Replacements in a nanobody facing an Hsp90 activator-like domain

The residue that gives this binding site its character is a glutamate on one of the target's strands, a fixed negative charge lying directly beneath the second CDR loop of the nanobody. The target is the Activator of Hsp90 ATPase homologue 1/2-like C-terminal domain-containing protein from Actinoplanes, and the sequence used may be only one domain of it. Every structure and every outcome described here is a model's prediction; none has been measured in an experiment.

Target sequence: MGFPDRIERTLELTHSPERVWQALTTADGLGTWFGNSAEVDLRVGGQAVLTWTSGDKATLTIERLEEPLVFGYTWSLNGLPPEDPRRTYVEFTLTPSAAGTTLTMVESGFAQLPDDQHKTAFGGNTSGWTSELGELVEYLDGNS
Starting nanobody sequence: EVQLVESGGGLVQAGGSLRLSCVASGITLDNYMNAWYRQPPGNERDWVATIFPRSTIYADSVKGRFTVSRDNAKNTLYLQMNSLEPEDTATYYCWDSEEDIWGQGTLVTVSS

Predicted starting complex, target first:
């Protein structure tokens, strides 16, 4: 259709891939930069449950886990009924760099939605990722 | 050039089975996610099934009857369709999320 299917962000981080990996995959990390608390079953097929102080929750179902370089999961789309199975896929790729780590995040699968829901979900998640990745940087910089 | 080519469609009687194939060239299908969609005659394109790196999801109308799978060695996406019904009559399209591209479709006609 006429709307993008994927959100892509690339960050240059001054922390090692192992440090960034811990931020992405632990309850302390996910419950700080992403949600306000998290429970994590770190295995393929396991789930991470994030909770915000608003009471909102997200359940991430882990699809790829190639420590410390690739972390991928699915999660539900806003605007669908709770029983709808449709999900987007989010993949973080960490590449060692001279200064630390190049992090790439891609979320895809918005094309599964009807056009007006596609536009809304894409826009909302685009704004969300801008905010949350900023919090990731603050988390990493605040914890050495 | 990046292409997806569907095949395996045809005429089948209700209750029958078909296996659709989608062969990719210019890309590798094992990267992220792929999906099947269908467009019934005179209707809009509907989502059918999605395959992620390790899991699959299905529209309610096909769950239990259709199975999506991927053969990375052949760079091919499959849709196994069992217990076909006349309502499954449609042109079936495969989709790749990384390049956001579609195949040209393969027609499935299910007769009663």
């Amino acid at each position: 259709m006429g709307f993008p299917d994927r959100i892509e962000r690339t960050l240059e981080l001054t922390h090692s891939p192992e440090r960034v990996w811990q931020a992405l995959t632990t309850a302390d990390g996910l419950g700080t930069w992403f949600g306000n608390s998290a429970e994590v079953d770190l295995r393929v097929g396991g789930q991470a449950v994030l909770t915000w102080t608003s009471g909102d929750k997200a359940t991430l179902t882990i699809e790829r886990l190639e420590e410390p370089l690739v972390f991928g999961y699915t999660w539900s789309l806003n605007g669908l009924p709770p029983e709808d199975p449709r999900r987007t896929y989010v993949e973080f790729t960490l590449t060692p760099s001279a200064a630390g780590t190049t992090l790439t995040m891609v979320e895809s699968g918005f094309a599964q939605l009807p056009d007006d829901q596609h536009k809304t979900a894409f826009g909302g998640n685009t704004s969300g990722w801008t905010s949350e990745l900023g919090e990731l940087v603050e988390y990493l910089d605040g914890n050495s | 050039e990046v292409q997806l080519v569907e095949s395996g469609g045809g005429l089948v009687q209700a209750g029958g089975s078909l296996r659709l194939s989608c062969v990719a060239s210019g890309i590798t299908l094992d990267n992220y996610m792929n999906a099947w969609y269908r467009q019934p005659p005179g209707n809009e394109r509907d989502w059918v099934a999605t395959i992620f790196p390790r899991s699959t999801i299905y529209a309610d109308s096909v769950k239990g009857r259709f199975t999506v799978s991927r053969d990375n060695a052949k760079n091919t996406l499959y849709l196994q369709m069992n217990s076909l019904e006349p309502e499954d009559t449609a042109t079936y399209y495969c989709w790749d999320s990384e390049e956001d591209i579609w195949g040209q479709g393969t027609l499935v006609t299910v007769s009663s």

That glutamate is Glu63 of the target. Around it on neighboring strands lie the target's Arg64, Thr74, Arg87, Tyr89 and Glu91, so the surface mixes charges of both signs with an aromatic ring. In the starting model, CDR2 of the binder covers this patch with Phe52, Pro53, Arg54 and Ser55, while Ile57 reaches the target's Pro85 and Arg86. CDR1 contributes Tyr32 and Met33. CDR3 sits over the target's N-terminal stretch, near Asp5 and Arg6, and the framework residues Tyr37 and Trp47 fill in at the edge. Each candidate below changes one binder residue and is compared with the parent, the best design at that point.

The opening candidate carries p.Phe52Asp in CDR2. In the parent, Phe52 lays its ring against the target's Glu63, Thr74, Arg87 and Tyr89, close to the middle of the interface. When introduced into this binder, p.Phe52Asp is predicted to impair binding to the target severely, and the parent stays as it is. The model no longer settles on a reliable placement for the complex, so there are no new contacts to read. A likely reason is that aspartate gives up a large aromatic surface and brings a negative charge toward Glu63, which is also negative.

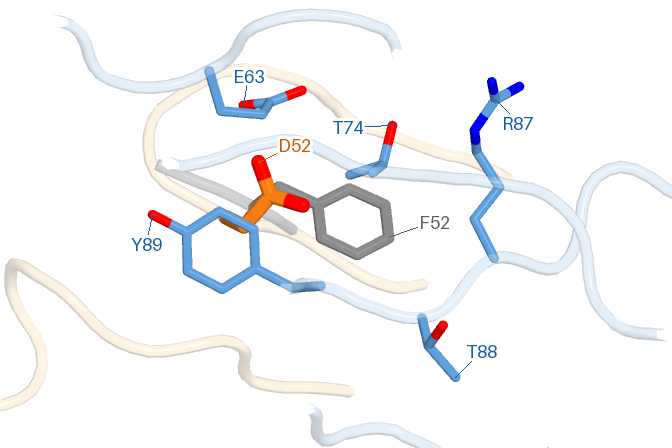
Close-up of p.Phe52Asp laid onto the earlier design's pose, with the old side chain in gray, the new one in orange and the target's Glu63, Thr74, Arg87, Thr88 and Tyr89 in blue. Here and below, any dashes link polar atoms that lie close in one sampled model; only those that persist from model to model count as bonds in the text.

The next candidate carries p.Met33Asp in CDR1. Met33 rests against the target's Gly109 and makes no polar contact there. The complex formed by the target and the binder bearing p.Met33Asp is likely tighter than with the parent, by a clear margin, and the replacement is carried forward. Asp33 now packs against the target's Tyr89 and hydrogen-bonds to Ser108. Elsewhere, the binder's Asp100 gains a hydrogen bond to the backbone of the target's Asp5, and Trp102 comes to rest on Met1 and Ala111, while Thr50 loses its hydrogen bond to Gln112 and Ile57 its contact with Pro85. The gain plausibly comes from putting a polar, hydrogen-bonding side chain next to a serine, where methionine had nothing to offer it.

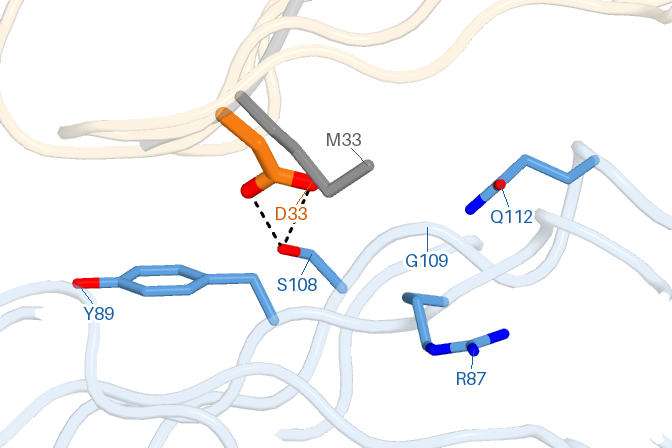
Close-up of p.Met33Asp with the target's Arg87, Tyr89, Ser108, Gly109 and Gln112.

Another candidate carries p.Ile57Leu, at the far end of CDR2. In the parent, which now includes Asp33, Ile57 packs against the target's Arg86 and Arg87. For p.Ile57Leu, the predicted change in binding is a large decrease, and the parent is kept. The model finds no dependable pose for this variant. Leucine is as greasy as isoleucine and the same size, so hydrophobicity cannot be the issue; the different branching of the side chain may be, though the contacts alone don't explain so large a loss.

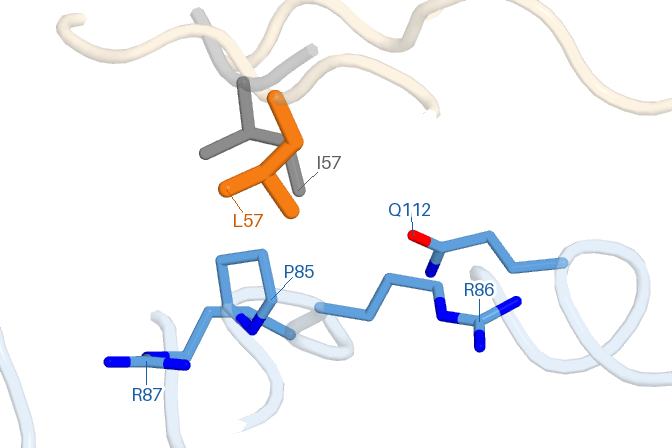
Close-up of p.Ile57Leu with the target's Pro85, Arg86, Arg87 and Gln112.

The following candidate carries p.Tyr32His in CDR1. Tyr32 packs its ring against the target's Tyr89 and Glu91. When introduced into this binder, p.Tyr32His is predicted to impair binding to the target by a large margin, so Tyr32 remains. Once again the modelled complex has no trustworthy arrangement. Histidine keeps an aromatic ring, but a smaller and more polar one, and it probably covers Tyr89 less well.

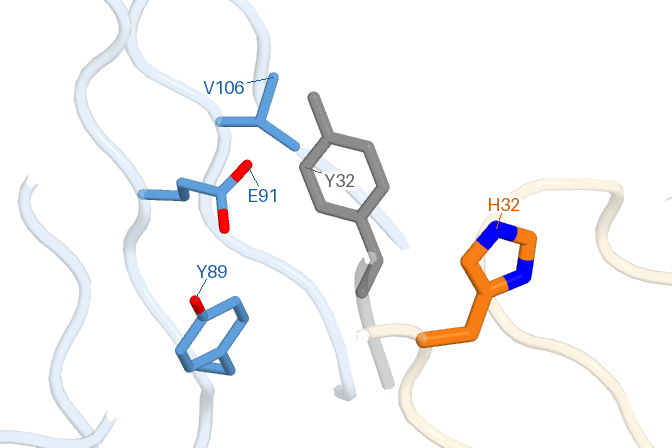
Close-up of p.Tyr32His with the target's Tyr89, Glu91 and Val106.

The next candidate carries p.Arg54Ala, near the tip of CDR2. Arg54 packs against the target's Val44 and Glu63, and its backbone also hydrogen-bonds to Glu63. The complex formed by the target and the binder bearing p.Arg54Ala is likely tighter than with the parent, again by a clear margin, and alanine joins the parent. Ala54 keeps the backbone hydrogen bond to Glu63 and still touches that residue, while the contact with Val44 is gone. This is instructive, because an arginine beside a glutamate looks attractive on paper. The model shows no salt bridge between them, however, and a reasonable inference is that the long, flexible side chain was contributing little that the backbone did not already supply.

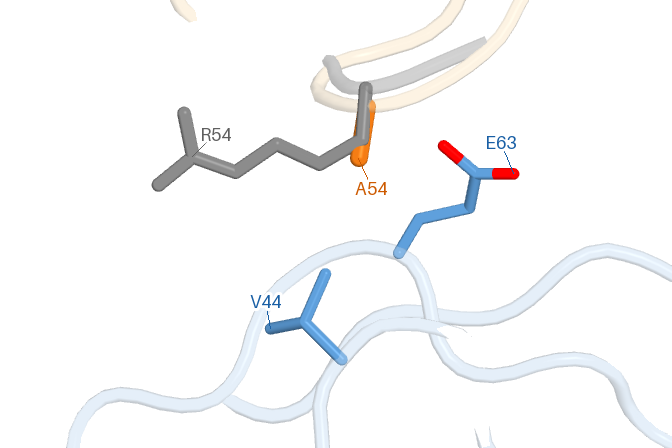
Close-up of p.Arg54Ala with the target's Val44 and Glu63.

One position along, a candidate carries p.Ser55Lys. Ser55 is bound to the target's Glu63 twice over, by a hydrogen bond from its backbone and another from its side chain. For p.Ser55Lys, the predicted change in binding is a large decrease, and serine stays. Lys55 does form a salt bridge with Glu63 and a hydrogen bond to Thr74, but it also brings its positive charge close to the target's Arg87, and both of serine's hydrogen bonds disappear. Thr50 regains its hydrogen bond to Gln112, whereas Phe52 loses its contact with Glu63 and Trp95 its contact with Ser108. The salt bridge probably doesn't repay what the longer side chain displaces.

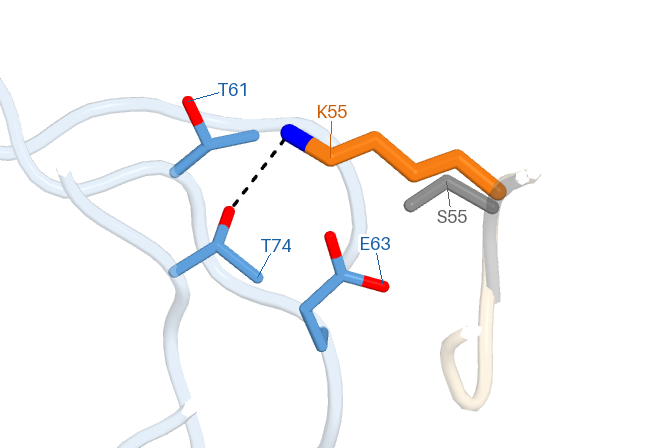
Close-up of p.Ser55Lys with the target's Thr61, Glu63 and Thr74.

The same serine is replaced in the next candidate, this time by tryptophan, p.Ser55Trp. What is at stake is the same pair of hydrogen bonds to the target's Glu63. When introduced into this binder, p.Ser55Trp is predicted to impair binding to the target strongly, and the parent is unchanged. No well-defined complex emerges from the model. Tryptophan is far bulkier than serine, and a close-fitting spot would be expected to have little room for it, which is consistent with the lysine result as well.

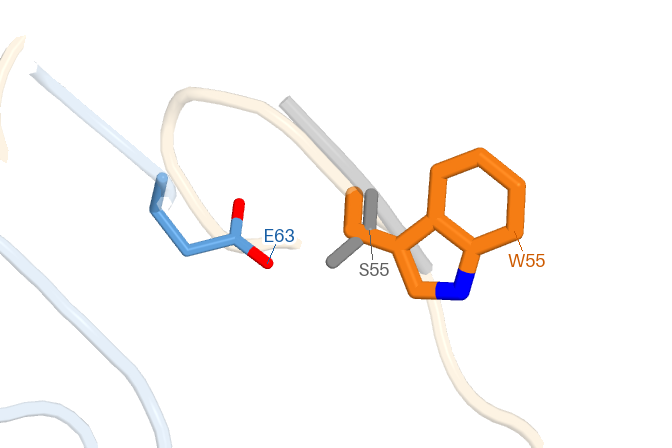
Close-up of p.Ser55Trp laid onto the earlier design's pose, with the target's Glu63.

Attention now moves to CDR3, where a candidate carries p.Glu98Arg. Glu98 meets the target through its backbone, which hydrogen-bonds to Arg6. The complex formed by the target and the binder bearing p.Glu98Arg is likely tighter than with the parent, a clear improvement, and arginine is carried forward. The new contacts don't account for this. Arg98 grazes the target's Arg6 and no longer shows the backbone hydrogen bond, and swapping a negative charge for a positive one beside an arginine would not be expected to help locally. The reason is best left open.

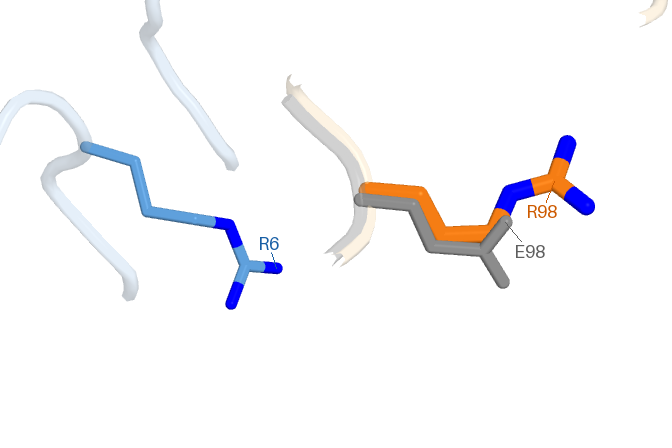
Close-up of p.Glu98Arg with the target's Arg6.

The next candidate carries p.Thr56Ser in CDR2. Thr56 has no lasting contact with the target in the parent. For p.Thr56Ser, the predicted change in binding is essentially none, and threonine is retained. Ser56 has no lasting contact either, although the backbone hydrogen bond from the binder's Asn31 to the target's Arg64 drops out of the model. Losing one methyl group while keeping the hydroxyl is a mild change, and at a position that doesn't touch the target a small effect is unsurprising.

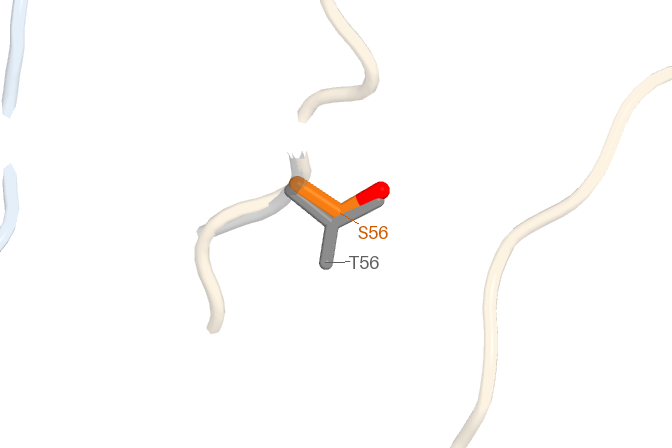
Close-up of p.Thr56Ser, where no target residue is close enough to be drawn.

Asn31 itself, in CDR1, is replaced in the following candidate, p.Asn31Thr. Asn31 packs against the target's Arg64 and hydrogen-bonds to it through its backbone. When introduced into this binder, p.Asn31Thr is predicted to have no real effect on binding to the target, so asparagine stays. Thr31 still packs on Arg64 and hydrogen-bonds to it through its side chain instead of its backbone. One small, uncharged polar residue appears to do the work of another.

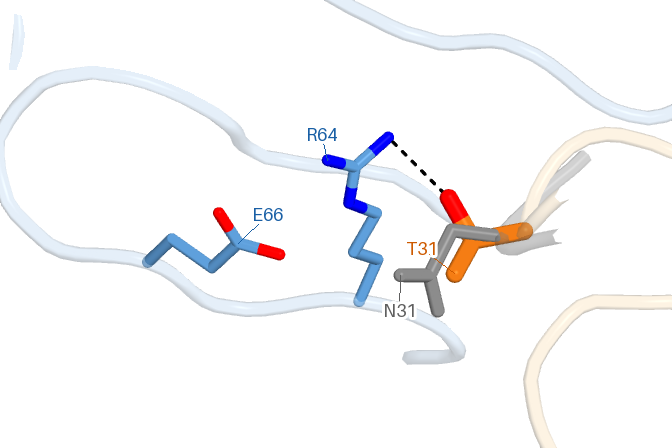
Close-up of p.Asn31Thr with the target's Arg64 and Glu66.

A further CDR1 candidate carries p.Asn34Leu. Asn34 has no steady contact with the target. The complex formed by the target and the binder bearing p.Asn34Leu is nevertheless likely much looser than with the parent, and asparagine is kept. Leu34 doesn't touch the target either, and the one recorded change nearby is a gain, a hydrogen bond from the binder's Thr50 to Gln112. The contacts therefore don't explain the loss. It may arise inside the nanobody, where a greasy side chain replaces a polar one, but that is only a guess.

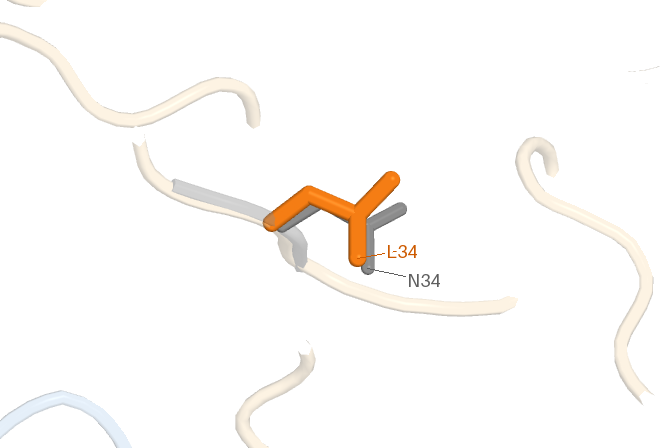
Close-up of p.Asn34Leu, where no target residue is close enough to be drawn.

In CDR3, the next candidate carries p.Asp100Asn. Asp100 packs against the target's Asp5 and hydrogen-bonds to its backbone, even though the two negative charges lie near each other. For p.Asp100Asn, the predicted change in binding is a large decrease, and aspartate remains. Asn100 makes only glancing contact with the target's Met1 and Asp5. Removing the charge ought to ease the repulsion, so the lost hydrogen bond probably matters more.

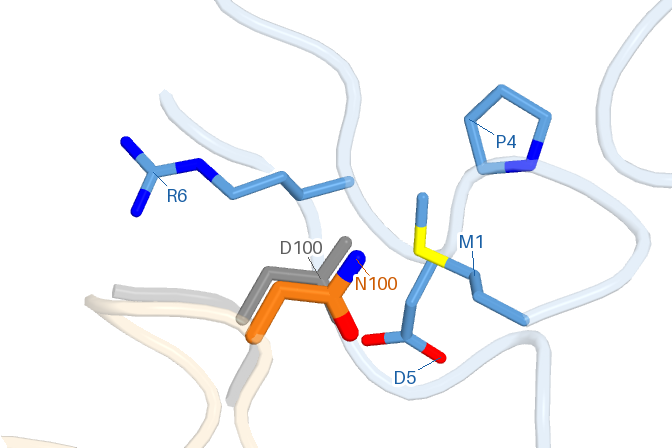
Close-up of p.Asp100Asn with the target's Met1, Pro4, Asp5 and Arg6.

Back in CDR2, a candidate carries p.Pro53Trp. Pro53 is a compact residue packed against the target's Glu63 and Tyr89. When introduced into this binder, p.Pro53Trp is predicted to impair binding to the target badly, and proline stays. The model can't place the complex with any assurance. A large ring system in place of a small one is likely too much for this close contact.

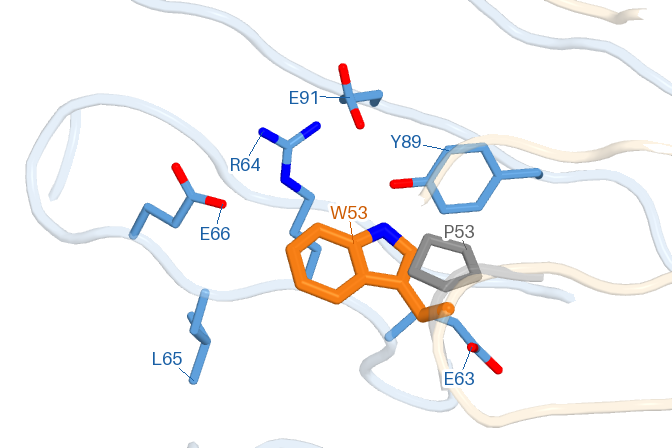
Close-up of p.Pro53Trp laid onto the earlier design's pose, with the target's Glu63, Arg64, Leu65, Glu66, Tyr89 and Glu91.

The next candidate returns to CDR3 with p.Arg98Lys. Arg98, now part of the parent, only skims the target's Arg6. The complex formed by the target and the binder bearing p.Arg98Lys is likely no different from the one with the parent, and arginine is kept. Lys98 recovers the backbone hydrogen bond to Arg6, apparently without benefit. Both side chains are long and positively charged, which fits their similar standing.

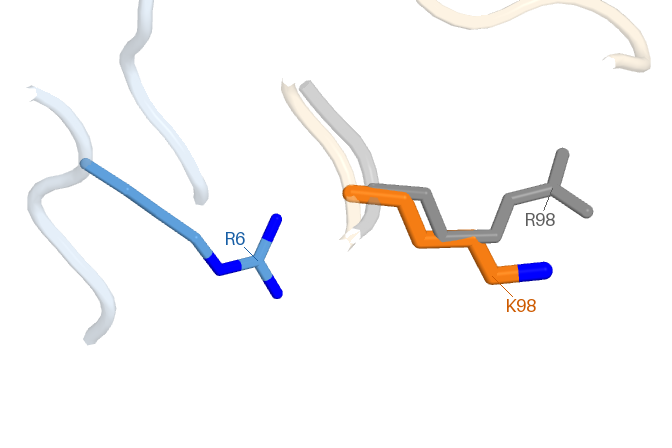
Close-up of p.Arg98Lys with the target's Arg6.

At the same position, another candidate carries p.Arg98Tyr, replacing the same lightly placed arginine. For p.Arg98Tyr, the predicted change in binding is a large decrease, and the parent stands. Locally the model looks richer: Tyr98 packs on the target's Arg6 and Val106 and hydrogen-bonds to Arg6 through its backbone, Tyr37 and Trp95 gain contacts with Ala111, and Thr50 gains one with Gln112. Against that, Asn31 loses its hydrogen bond to Arg64, Asp100 its hydrogen bond to Asp5, and Trp102 its packing on Ala111. The aromatic ring may be disturbing the rest of CDR3, and the loss at Asp100 fits the asparagine result there.

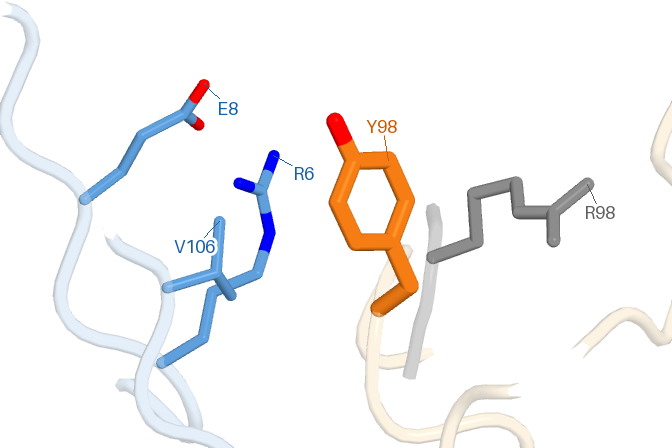
Close-up of p.Arg98Tyr with the target's Arg6, Glu8 and Val106.

The next candidate carries p.Pro53Tyr in CDR2, again displacing the proline that sits on the target's Glu63 and Tyr89. When introduced into this binder, p.Pro53Tyr is predicted to impair binding to the target by a wide margin, and proline remains. As with tryptophan, the modelled pose can't be relied on. Tyrosine is smaller than tryptophan and carries a hydroxyl, yet it fares no better in kind, so bulk remains the simplest explanation.

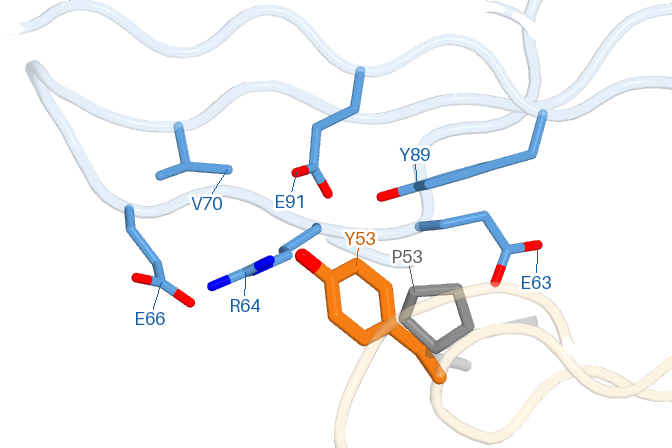
Close-up of p.Pro53Tyr laid onto the earlier design's pose, with the target's Glu63, Arg64, Glu66, Val70, Tyr89 and Glu91.

Another candidate at the CDR1 asparagine carries p.Asn31Glu. The parent's Asn31 packs on the target's Arg64 and reaches it with a backbone hydrogen bond. The complex formed by the target and the binder bearing p.Asn31Glu is likely looser than with the parent, a plain loss rather than a drastic one, and asparagine stays. Glu31 still packs on Arg64 but loses the hydrogen bond, and its negative charge lies close to the target's Glu66. Asp100 also loses its packing on Asp5. Repulsion from Glu66 is the likely cost, and the neighboring Arg64 evidently doesn't offset it.

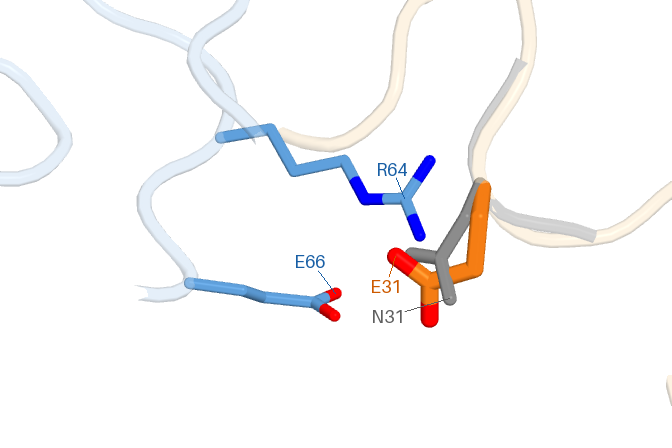
Close-up of p.Asn31Glu with the target's Arg64 and Glu66.

The next candidate carries p.Asn31His, with the same contacts to Arg64 at stake. For p.Asn31His, the predicted change in binding is none to speak of, and the parent is retained. His31 keeps the packing on Arg64 but not the backbone hydrogen bond. That bond therefore seems dispensable, and a polar residue without a negative charge seems to be enough here.

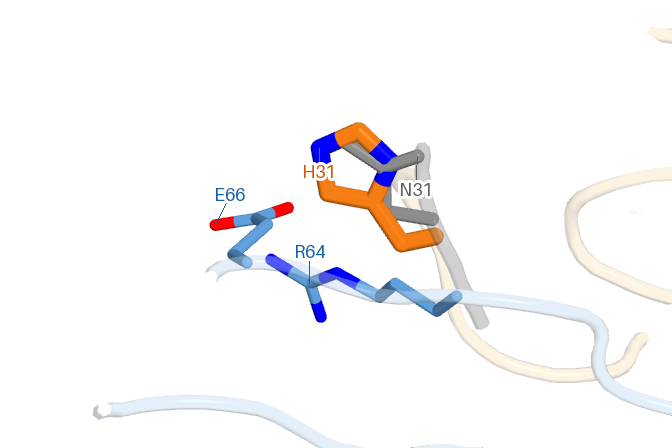
Close-up of p.Asn31His with the target's Arg64 and Glu66.

The run ends there. The best design is the starting nanobody with p.Met33Asp, p.Arg54Ala and p.Glu98Arg, and it is predicted to bind far better than the starting design, with an interface the model places confidently.

Final nanobody sequence: EVQLVESGGGLVQAGGSLRLSCVASGITLDNYDNAWYRQPPGNERDWVATIFPASTIYADSVKGRFTVSRDNAKNTLYLQMNSLEPEDTATYYCWDSREDIWGQGTLVTVSS

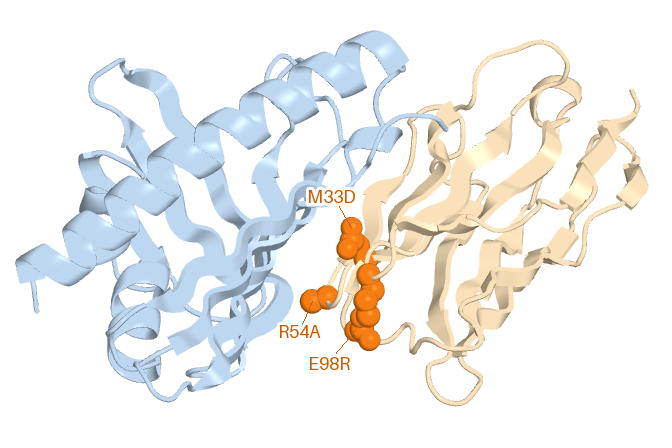
The whole final complex, with the target in pale blue, the binder in pale orange and the side chains that differ from the start as orange spheres.

Taken together, the predictions favor a binder that lays a compact, well-fitted CDR2 over the target's Glu63. Phe52 supplies an aromatic face there, and an acid in its place is strongly disfavored. Pro53 and Ser55 should stay small, since every larger side chain tried at either position is predicted to cost a great deal, even the lysine that pairs with Glu63. At position 54, alanine is favored over arginine, because the backbone makes the useful hydrogen bond. Ile57 is preferred to leucine against the target's arginines, for reasons of shape that remain uncertain.

In CDR1, the predictions favor a full tyrosine at position 32 over the target's Tyr89 and an aspartate at 33 beside Ser108. Position 31 accepts asparagine, threonine or histidine next to Arg64, but a negative charge there is best avoided with Glu66 so near. Asn34 is worth keeping although it doesn't touch the target. In CDR3, Asp100 should keep its hydrogen bond to the backbone of Asp5, and position 98 does best with a long, positively charged side chain, for reasons the contacts don't reveal. The broader lesson is that a new salt bridge or extra packing isn't sufficient by itself: the lysine at 55 and the tyrosine at 98 both gain contacts in the model, and both are predicted to bind far worse.